# Fitting a minibinder to a DUF4268 protein

How does a small protein hold on to a surface that is both greasy and highly charged? This site on a DUF4268 domain-containing protein from Bacteroidia posed that problem, with a hydrophobic patch set among lysines, arginines and a few acids. All structures and outcomes here were predicted by computer, and none was tested in the laboratory.

The target: MFSKEEAKALRLEFWQKLANRTRRLPGQKGRKKVWIADKTGIKGLDLRFDVGREKIIVALEINIKDEEKRLTLYEKLEAAKSLFENQFGEPMIWDWAYTKDNGREVCRVYVERPGDIYIKETWPEIHRFMIDRMMRLEKAFLDIKDYLKYNPQV

The starting binder, 91 residues long: SSEDQRFLEESIEEAKKAEDADEAIRVLKDVFERLGNRAAYIAVRRLVEVLDPKKDADVLEQIKIYLIALDANSTEEGRKALQAALKKMSQ

Structure prediction before any mutation:
């Protein structure tokens, strides 16, 4: 069991090493950004990691507060499910009512694996999963971005 | 410009009133997108000054992770922002 201070230091190191690995990957030379800092160009739609003691999640998240707008965007995304999953390269979890730890309800399209960020020897494997799946997720999103932004007038 | 300064000031106030860490980070992301890294680092430093290290521990951790993702240590203003967050968390 880690002390409060040790746990905080481990979490900081986890994210620092992820950022370093992203910048050092073959074919990623010169990249300065990690996806948690980037905007998708669509308000309320984020590419995001969610990690802890049990699971490692890589998600496309719709977090618009207005439920009707949130579900409208989710339905539009879901209509492209086959194309999206084909580009991503594997089936994903589609959840229109994901409750985050802070009690907020969002929509998520995500993949997950078991993992505990406090087990340092597993970090290379976890970071590889996070980077690989986020690269796939970003590619799949960019392929349908214009479709998601299109808003036909009545 | 005066529009940029007003947006920055409004963003700092909005982030101060945020209900949770996700909302605070969303506001900071908007500052980065519109005004760039330097302005966003200034916003972070101002926000951190008013946060409570016990009550706002989750917000402070999310800010720290966000700054790491931005490679904040690569610039003077980013380094100052990260140092401010780390100092606040040690209280």
């Amino acid at each position: 069991m880690f002390s409060k201070e040790e746990a905080k230091a481990l979490r900081l190191e986890f994210w620092q090493k992820l950022a370093n690995r992203t910048r050092r990957l073959p074919g990623q030379k010169g990249r300065k950004k990690v996806w948690i800092a980037d905007k998708t160009g669509i308000k309320g739609l984020d590419l995001r990691f969610d990690v802890g003691r049990e699971k490692i999640i890589v998600a496309l998240e719709i977090n618009i507060k207005d439920e009707e707008k949130r579900l409208t965007l989710y339905e539009k995304l879901e209509a492209a499910k086959s194309l999206f999953e084909n580009q991503f390269g594997e089936p994903m979890i589609w959840d229109w009512a994901y409750t985050k730890d802070n009690g907020r309800e969002v929509c998520r399209v995500y993949v997950e694996r078991p993992g505990d960020i406090y087990i340092k020897e597993t970090w290379p494997e976890i970071h590889r999963f996070m980077i690989d799946r986020m690269m796939r997720l970003e590619k799949a999103f960019l392929d349908i971005k214009d479709y998601l932004k299109y808003n036909p007038q009545v | 410009s005066s529009e940029d300064q007003r947006f920055l000031e409004e963003s700092i106030e909005e982030a101060k009133k945020a209900e949770d860490a996700d909302e605070a980070i969303r506001v900071l992301k908007d500052v980065f997108e519109r005004l760039g890294n330097r302005a966003a680092y200034i916003a972070v430093r101002r926000l951190v000054e008013v946060l409570d290290p016990k009550k706002d521990a989750d917000v402070l951790e999310q800010i720290k992770i966000y700054l790491i993702a931005l490679d904040a240590n690569s610039t003077e203003e980013g380094r100052k922002a990260l140092q401010a967050a780390l100092k606040k968390m040690s209280q």

The binder's helix 4 laid I65, Y66, I68, A69 and L70 across target L12, W15, V34, I36 and A37. Acids in and just before helix 2 met target K39, R48, K65, K100 and R104. Each variant was built on the best design so far.

1. The edits I65F, D71W and L86F gave a variant far inferior to the start by the score. I65 had rested on target W15 and I36, and D71 had paired with target R23, while L86 had no steady partner. Crowding or the lost charge may have hurt, but the variant could not be placed reliably.

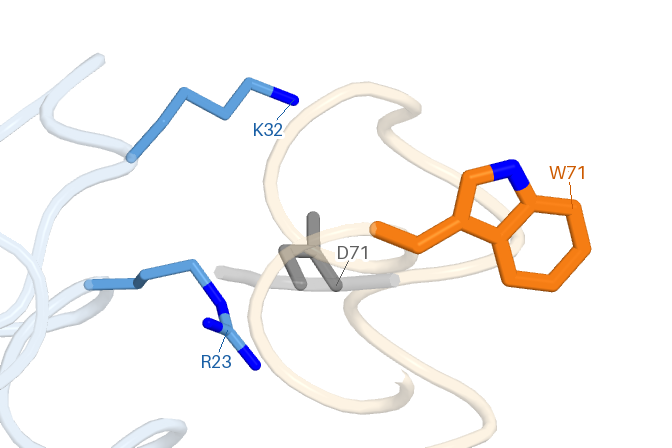
D71W overlaid on the earlier pose near target R23 and K32, with the old side chain gray, the new one orange and target residues blue. Dashes in these pictures mark polar contacts in a single prediction; the text follows the consensus of the predictions, so the two can differ.

2. For K29R, D30E and Y66T, the predicted effect was strongly negative. K29 had hydrogen-bonded to the backbone of target I36, D30 had paired with target K39, and Y66 had covered target A37. No dependable complex emerged to show which change mattered.

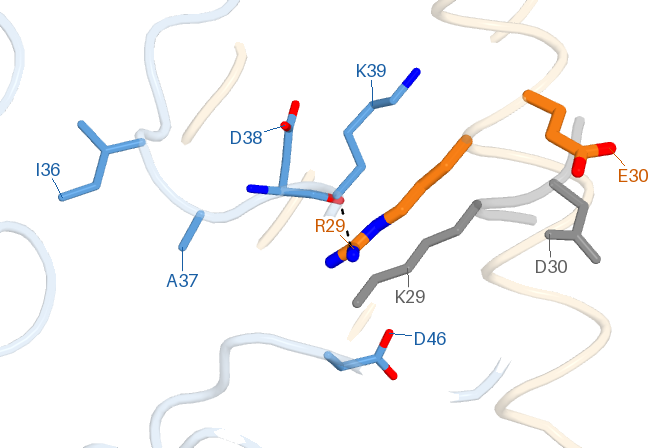
K29R and D30E beside target I36, A37, D38, K39 and D46.

3. M89E, in helix 5, proved far superior by the score and was carried forward. Methionine had only grazed target K8, whereas glutamate lay against it and formed a salt bridge. Binder E19 also gained a bridge to target R104. An acid probably suited this spot because it could answer the lysine's charge.

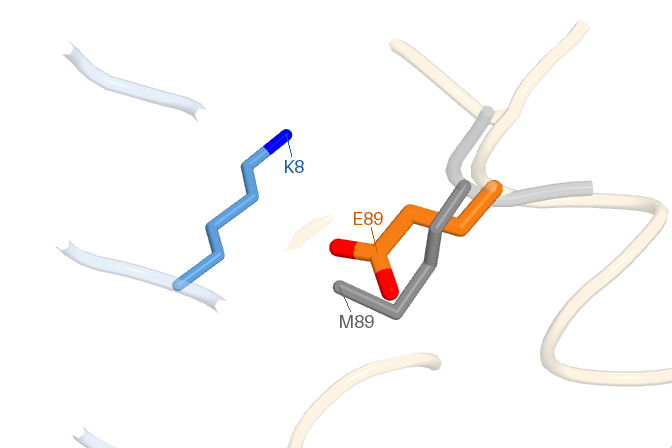
M89E beside target K8.

4. K29R alone had a large negative predicted effect, and the binding arrangement became uncertain. Besides its backbone hydrogen bond, the lysine had nestled against target A37 and K39. Arginine kept the charge, so its broader tip presumably fitted poorly among these particular neighbors.

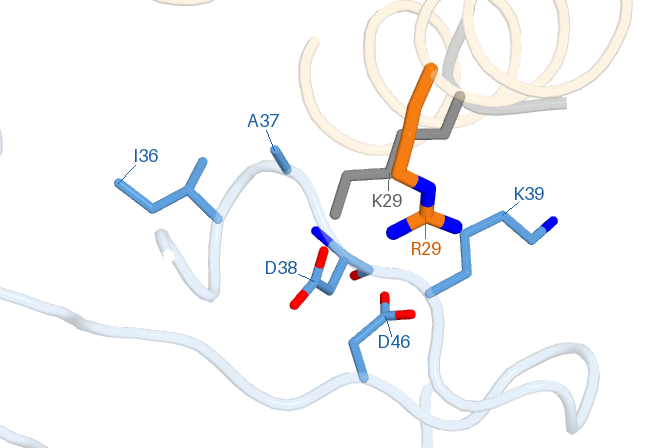
K29R overlaid on the earlier pose near target I36, A37, K39 and D46.

5. With L70K, the design was far inferior by the score and had no trustworthy placement. Leucine had covered target A37 from helix 4. Lysine likely brought a charge into a nonpolar contact, where shedding water is costly.

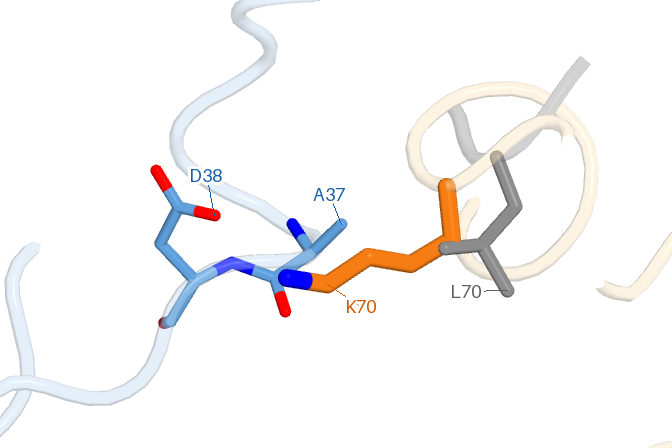
L70K overlaid on the earlier pose near target A37 and D38.

6. Next came K29Y, A69T and D71Y, with a sharply negative predicted effect. Little A69 had fitted against target V34 and I36, D71 had by then paired with target K32, and K29 had reached the target backbone. Added bulk and lost charges were both plausible causes, though the modelled complex was too doubtful to tell.

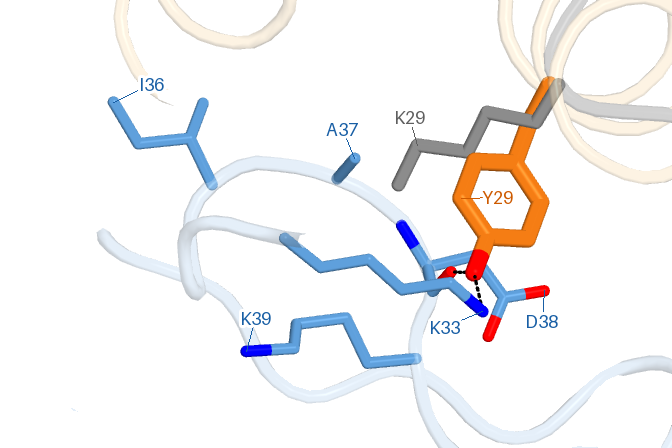
K29Y with target K33, I36, A37, D38 and K39.

7. Combining D22E, K29Y and Y66P was also far inferior by the score, leaving no credible arrangement. D22 had bridged target R48 and K100, while K29 and Y66 had met target I36 and A37. Proline may have disrupted helix 4, but its share was not isolated.

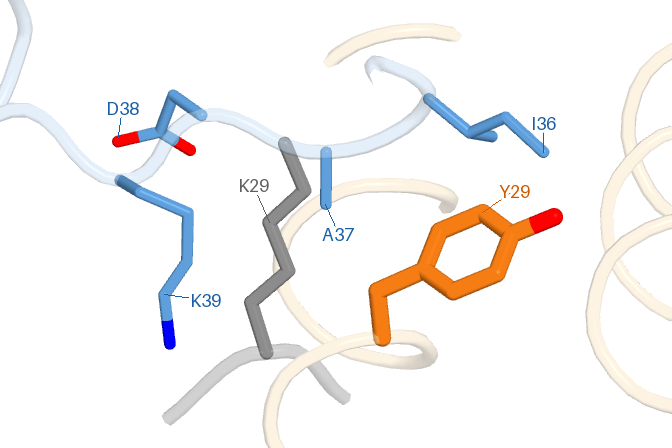
K29Y beside target I36, A37, D38 and K39.

8. The predicted effect of E89W was negative. Tryptophan still lay against target K8, but the salt bridge vanished, as did the one between binder D71 and target K32. Bulk apparently could not replace a complementary charge.

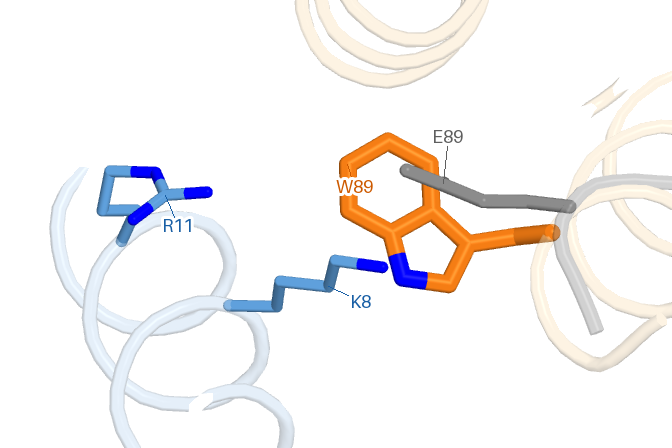
E89W with target K8 and R11.

9. Y66I, D71N and E89Q together were far inferior by the score. They removed the ring on target I36 and A37 and neutralized the partners of target K32 and K8. Those losses may have added up, although the new contacts could not be established.

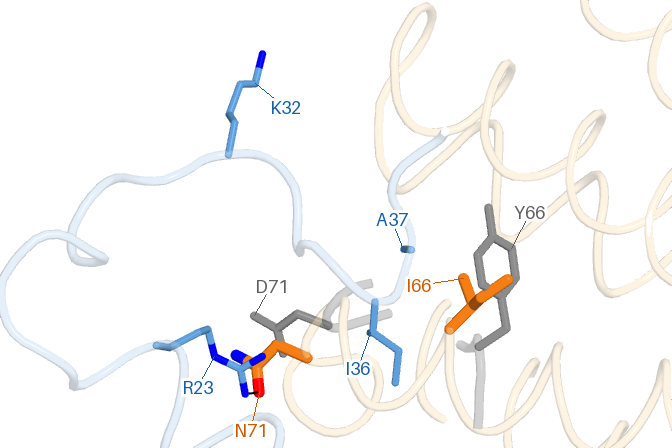
D71N and Y66I with target R23, K32, I36 and A37.

10. D22L with Y66Q had a strongly negative predicted effect and left the binder's position unresolved. Leucine could not replace the acid's salt bridges to target R48 and K100, and glutamine put a polar group where a ring had met target I36 and A37. Either mismatch could have been responsible.

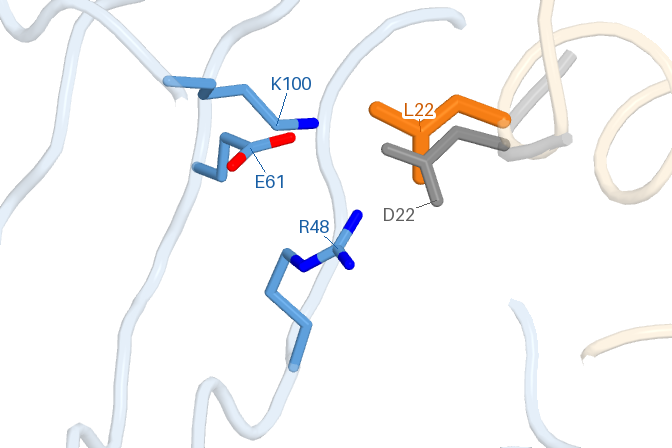
D22L overlaid on the earlier pose near target R48, E61 and K100.

11. K29R, F32R and Y66F made a variant superior by the score, and all were kept. F32 had lacked a steady partner, but R32 hydrogen-bonded to the backbone of target A37 and paired with target D38. R29 traded the lysine's backbone bond for a salt bridge to target D46, despite the like charge of target R48 nearby. F66 stayed on target A37. Since K29R alone had fared badly, its value seemed to depend on its companions.

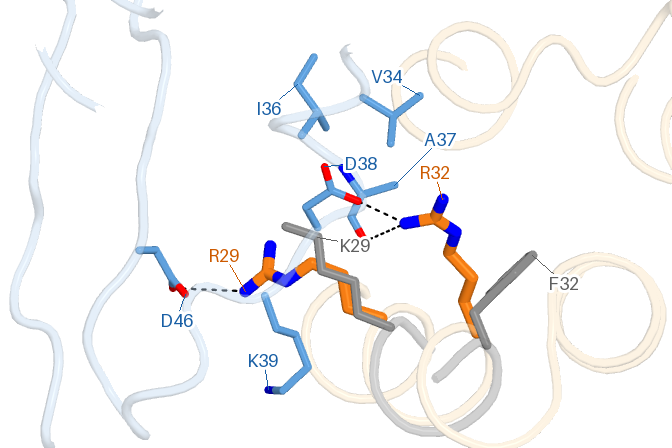
K29R and F32R with target I36, A37, D38, K39 and D46.

12. For D20W and I65K, the predicted effect was heavily negative, with no reliable complex. Loop residue D20 had paired with target R104, and I65 had sat on target W15 and I36. Losing a salt bridge and pushing a charge into that greasy patch were both likely costs.

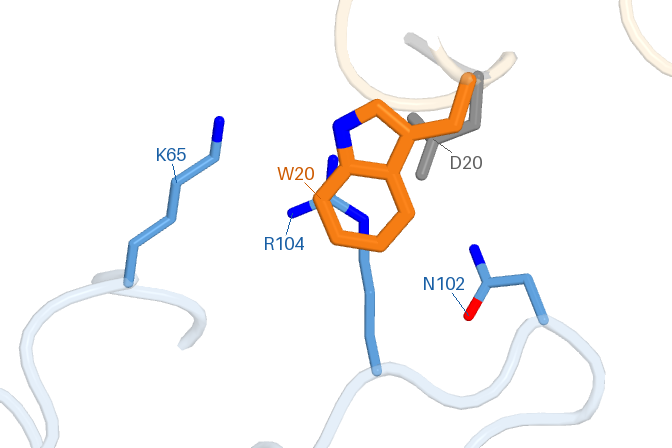
D20W overlaid on the earlier pose near target K65, N102 and R104.

13. E89M, restoring the original residue, was inferior by the score. Glutamate had leaned on target K8, though without a salt bridge in this design, and methionine scarcely reached it. This again suggested a preference for an acid near that lysine.

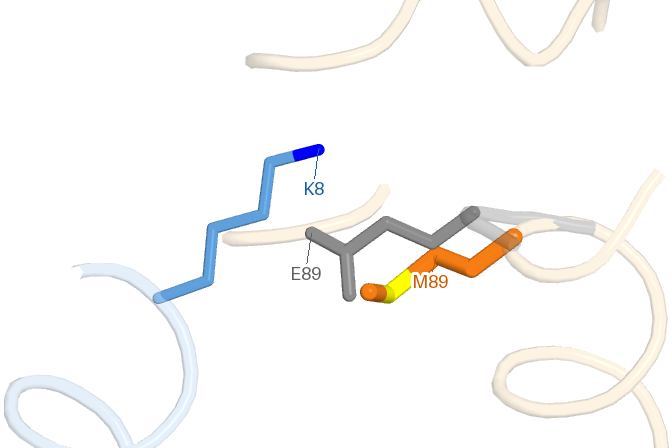
E89M beside target K8.

14. D30E, R32Y and K80D had a negative predicted effect. E30 preserved the bridge to target K39, and position 80 made no lasting contact either way. Y32 still touched target A37 but lost the backbone hydrogen bond and the bridge to target D38, a plausible cause that was not tested alone.

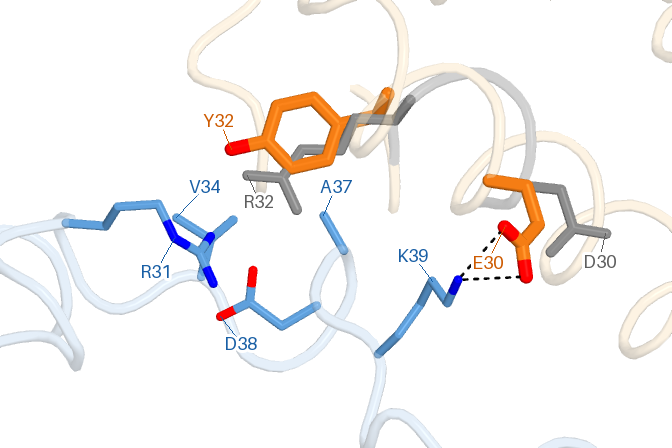
R32Y and D30E with target R31, V34, A37, D38 and K39.

15. The set R29K, D30E and E33D came out inferior by the score. Both acids paired with target K39, and K29 bonded to the backbone of target D38. However, the bridge to target D46 disappeared, and binder R32 and F66 lost their packing against target A37. With every charge conserved, side-chain reach and shape probably mattered.

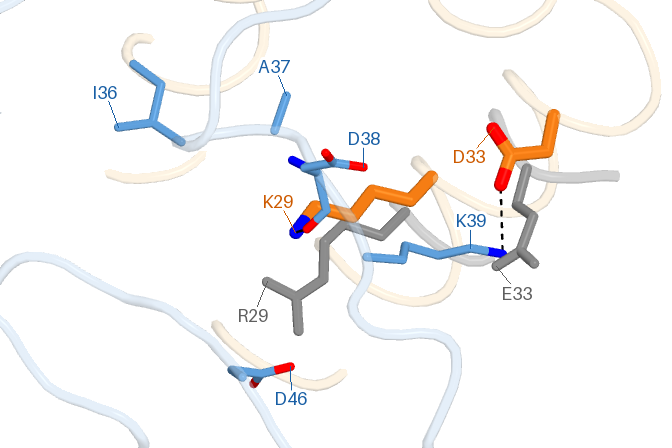
R29K and E33D with target I36, A37, D38, K39 and D46.

16. E23L and E61K produced a large negative predicted effect, and the binder found no convincing position. E23 had paired with target K65 and R104, and binder E61 with target R11. Removing one charge and reversing the other likely spoiled the match to this basic surface.

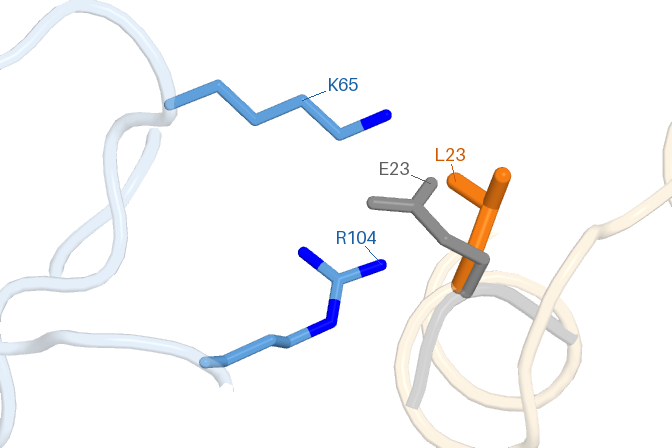
E23L overlaid on the earlier pose near target K65 and R104.

17. R26D with L82Y was superior by the score and became the best design so far. Neither old residue had held a steady contact in the preceding design. D26 formed a salt bridge with target K39, although near the like-charged target D46, while Y82 merely brushed target L12. Binder E89 also regained its bridge to target K8. Better charge pairing may explain the gain, but the edits were not separated.

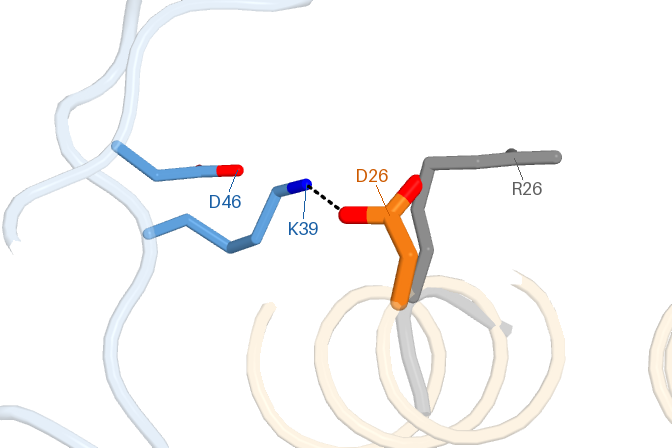
R26D with target K39 and D46.

18. E33Q and D71A had a roughly neutral predicted effect and were not kept. Glutamine lay against target K39 as glutamate had, while alanine retained only a glancing contact with target R23. Neither acid had been in a salt bridge at this stage, which perhaps made them dispensable.

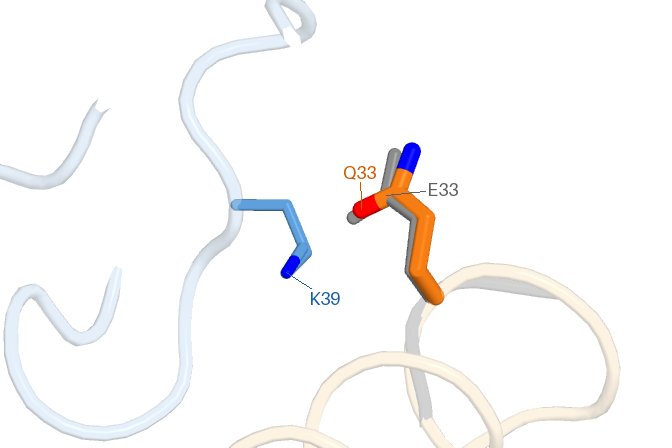
E33Q beside target K39.

The best design overall was variant 17, far superior to the start by the score and with a confidently predicted interface. It carried R26D, K29R, F32R, Y66F, L82Y and M89E.

Its sequence: SSEDQRFLEESIEEAKKAEDADEAIDVLRDVRERLGNRAAYIAVRRLVEVLDPKKDADVLEQIKIFLIALDANSTEEGRKAYQAALKKESQ

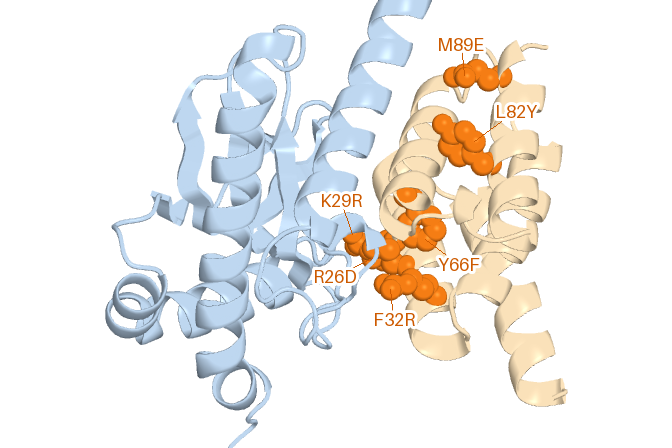
The final complex, with the target pale blue, the binder pale orange and side chains that differ from the start as orange spheres.

So what did this target want? The predictions favored a nonpolar face on binder helix 4: I65 on target W15 and I36, I68 on target L12, a small A69 on target I36, and F66 and L70 on target A37. Around it, they favored acids facing the target's bases: D20 to R104, D22 to R48 and K100, E23 to K65, D26 and D30 to K39, E61 to R11, and E89 to K8. Of these acids, only E89 was supported by single edits. Binder arginines at 29 and 32 were favored together, alongside F66, where they reached the target's own acids, D46 and D38.

The predictions argued against lysine on the nonpolar face, arginine at 29 without its companion edits, and the removal of paired acids. Every variant lacking an aromatic ring at binder position 66 also fared badly, though each carried other edits.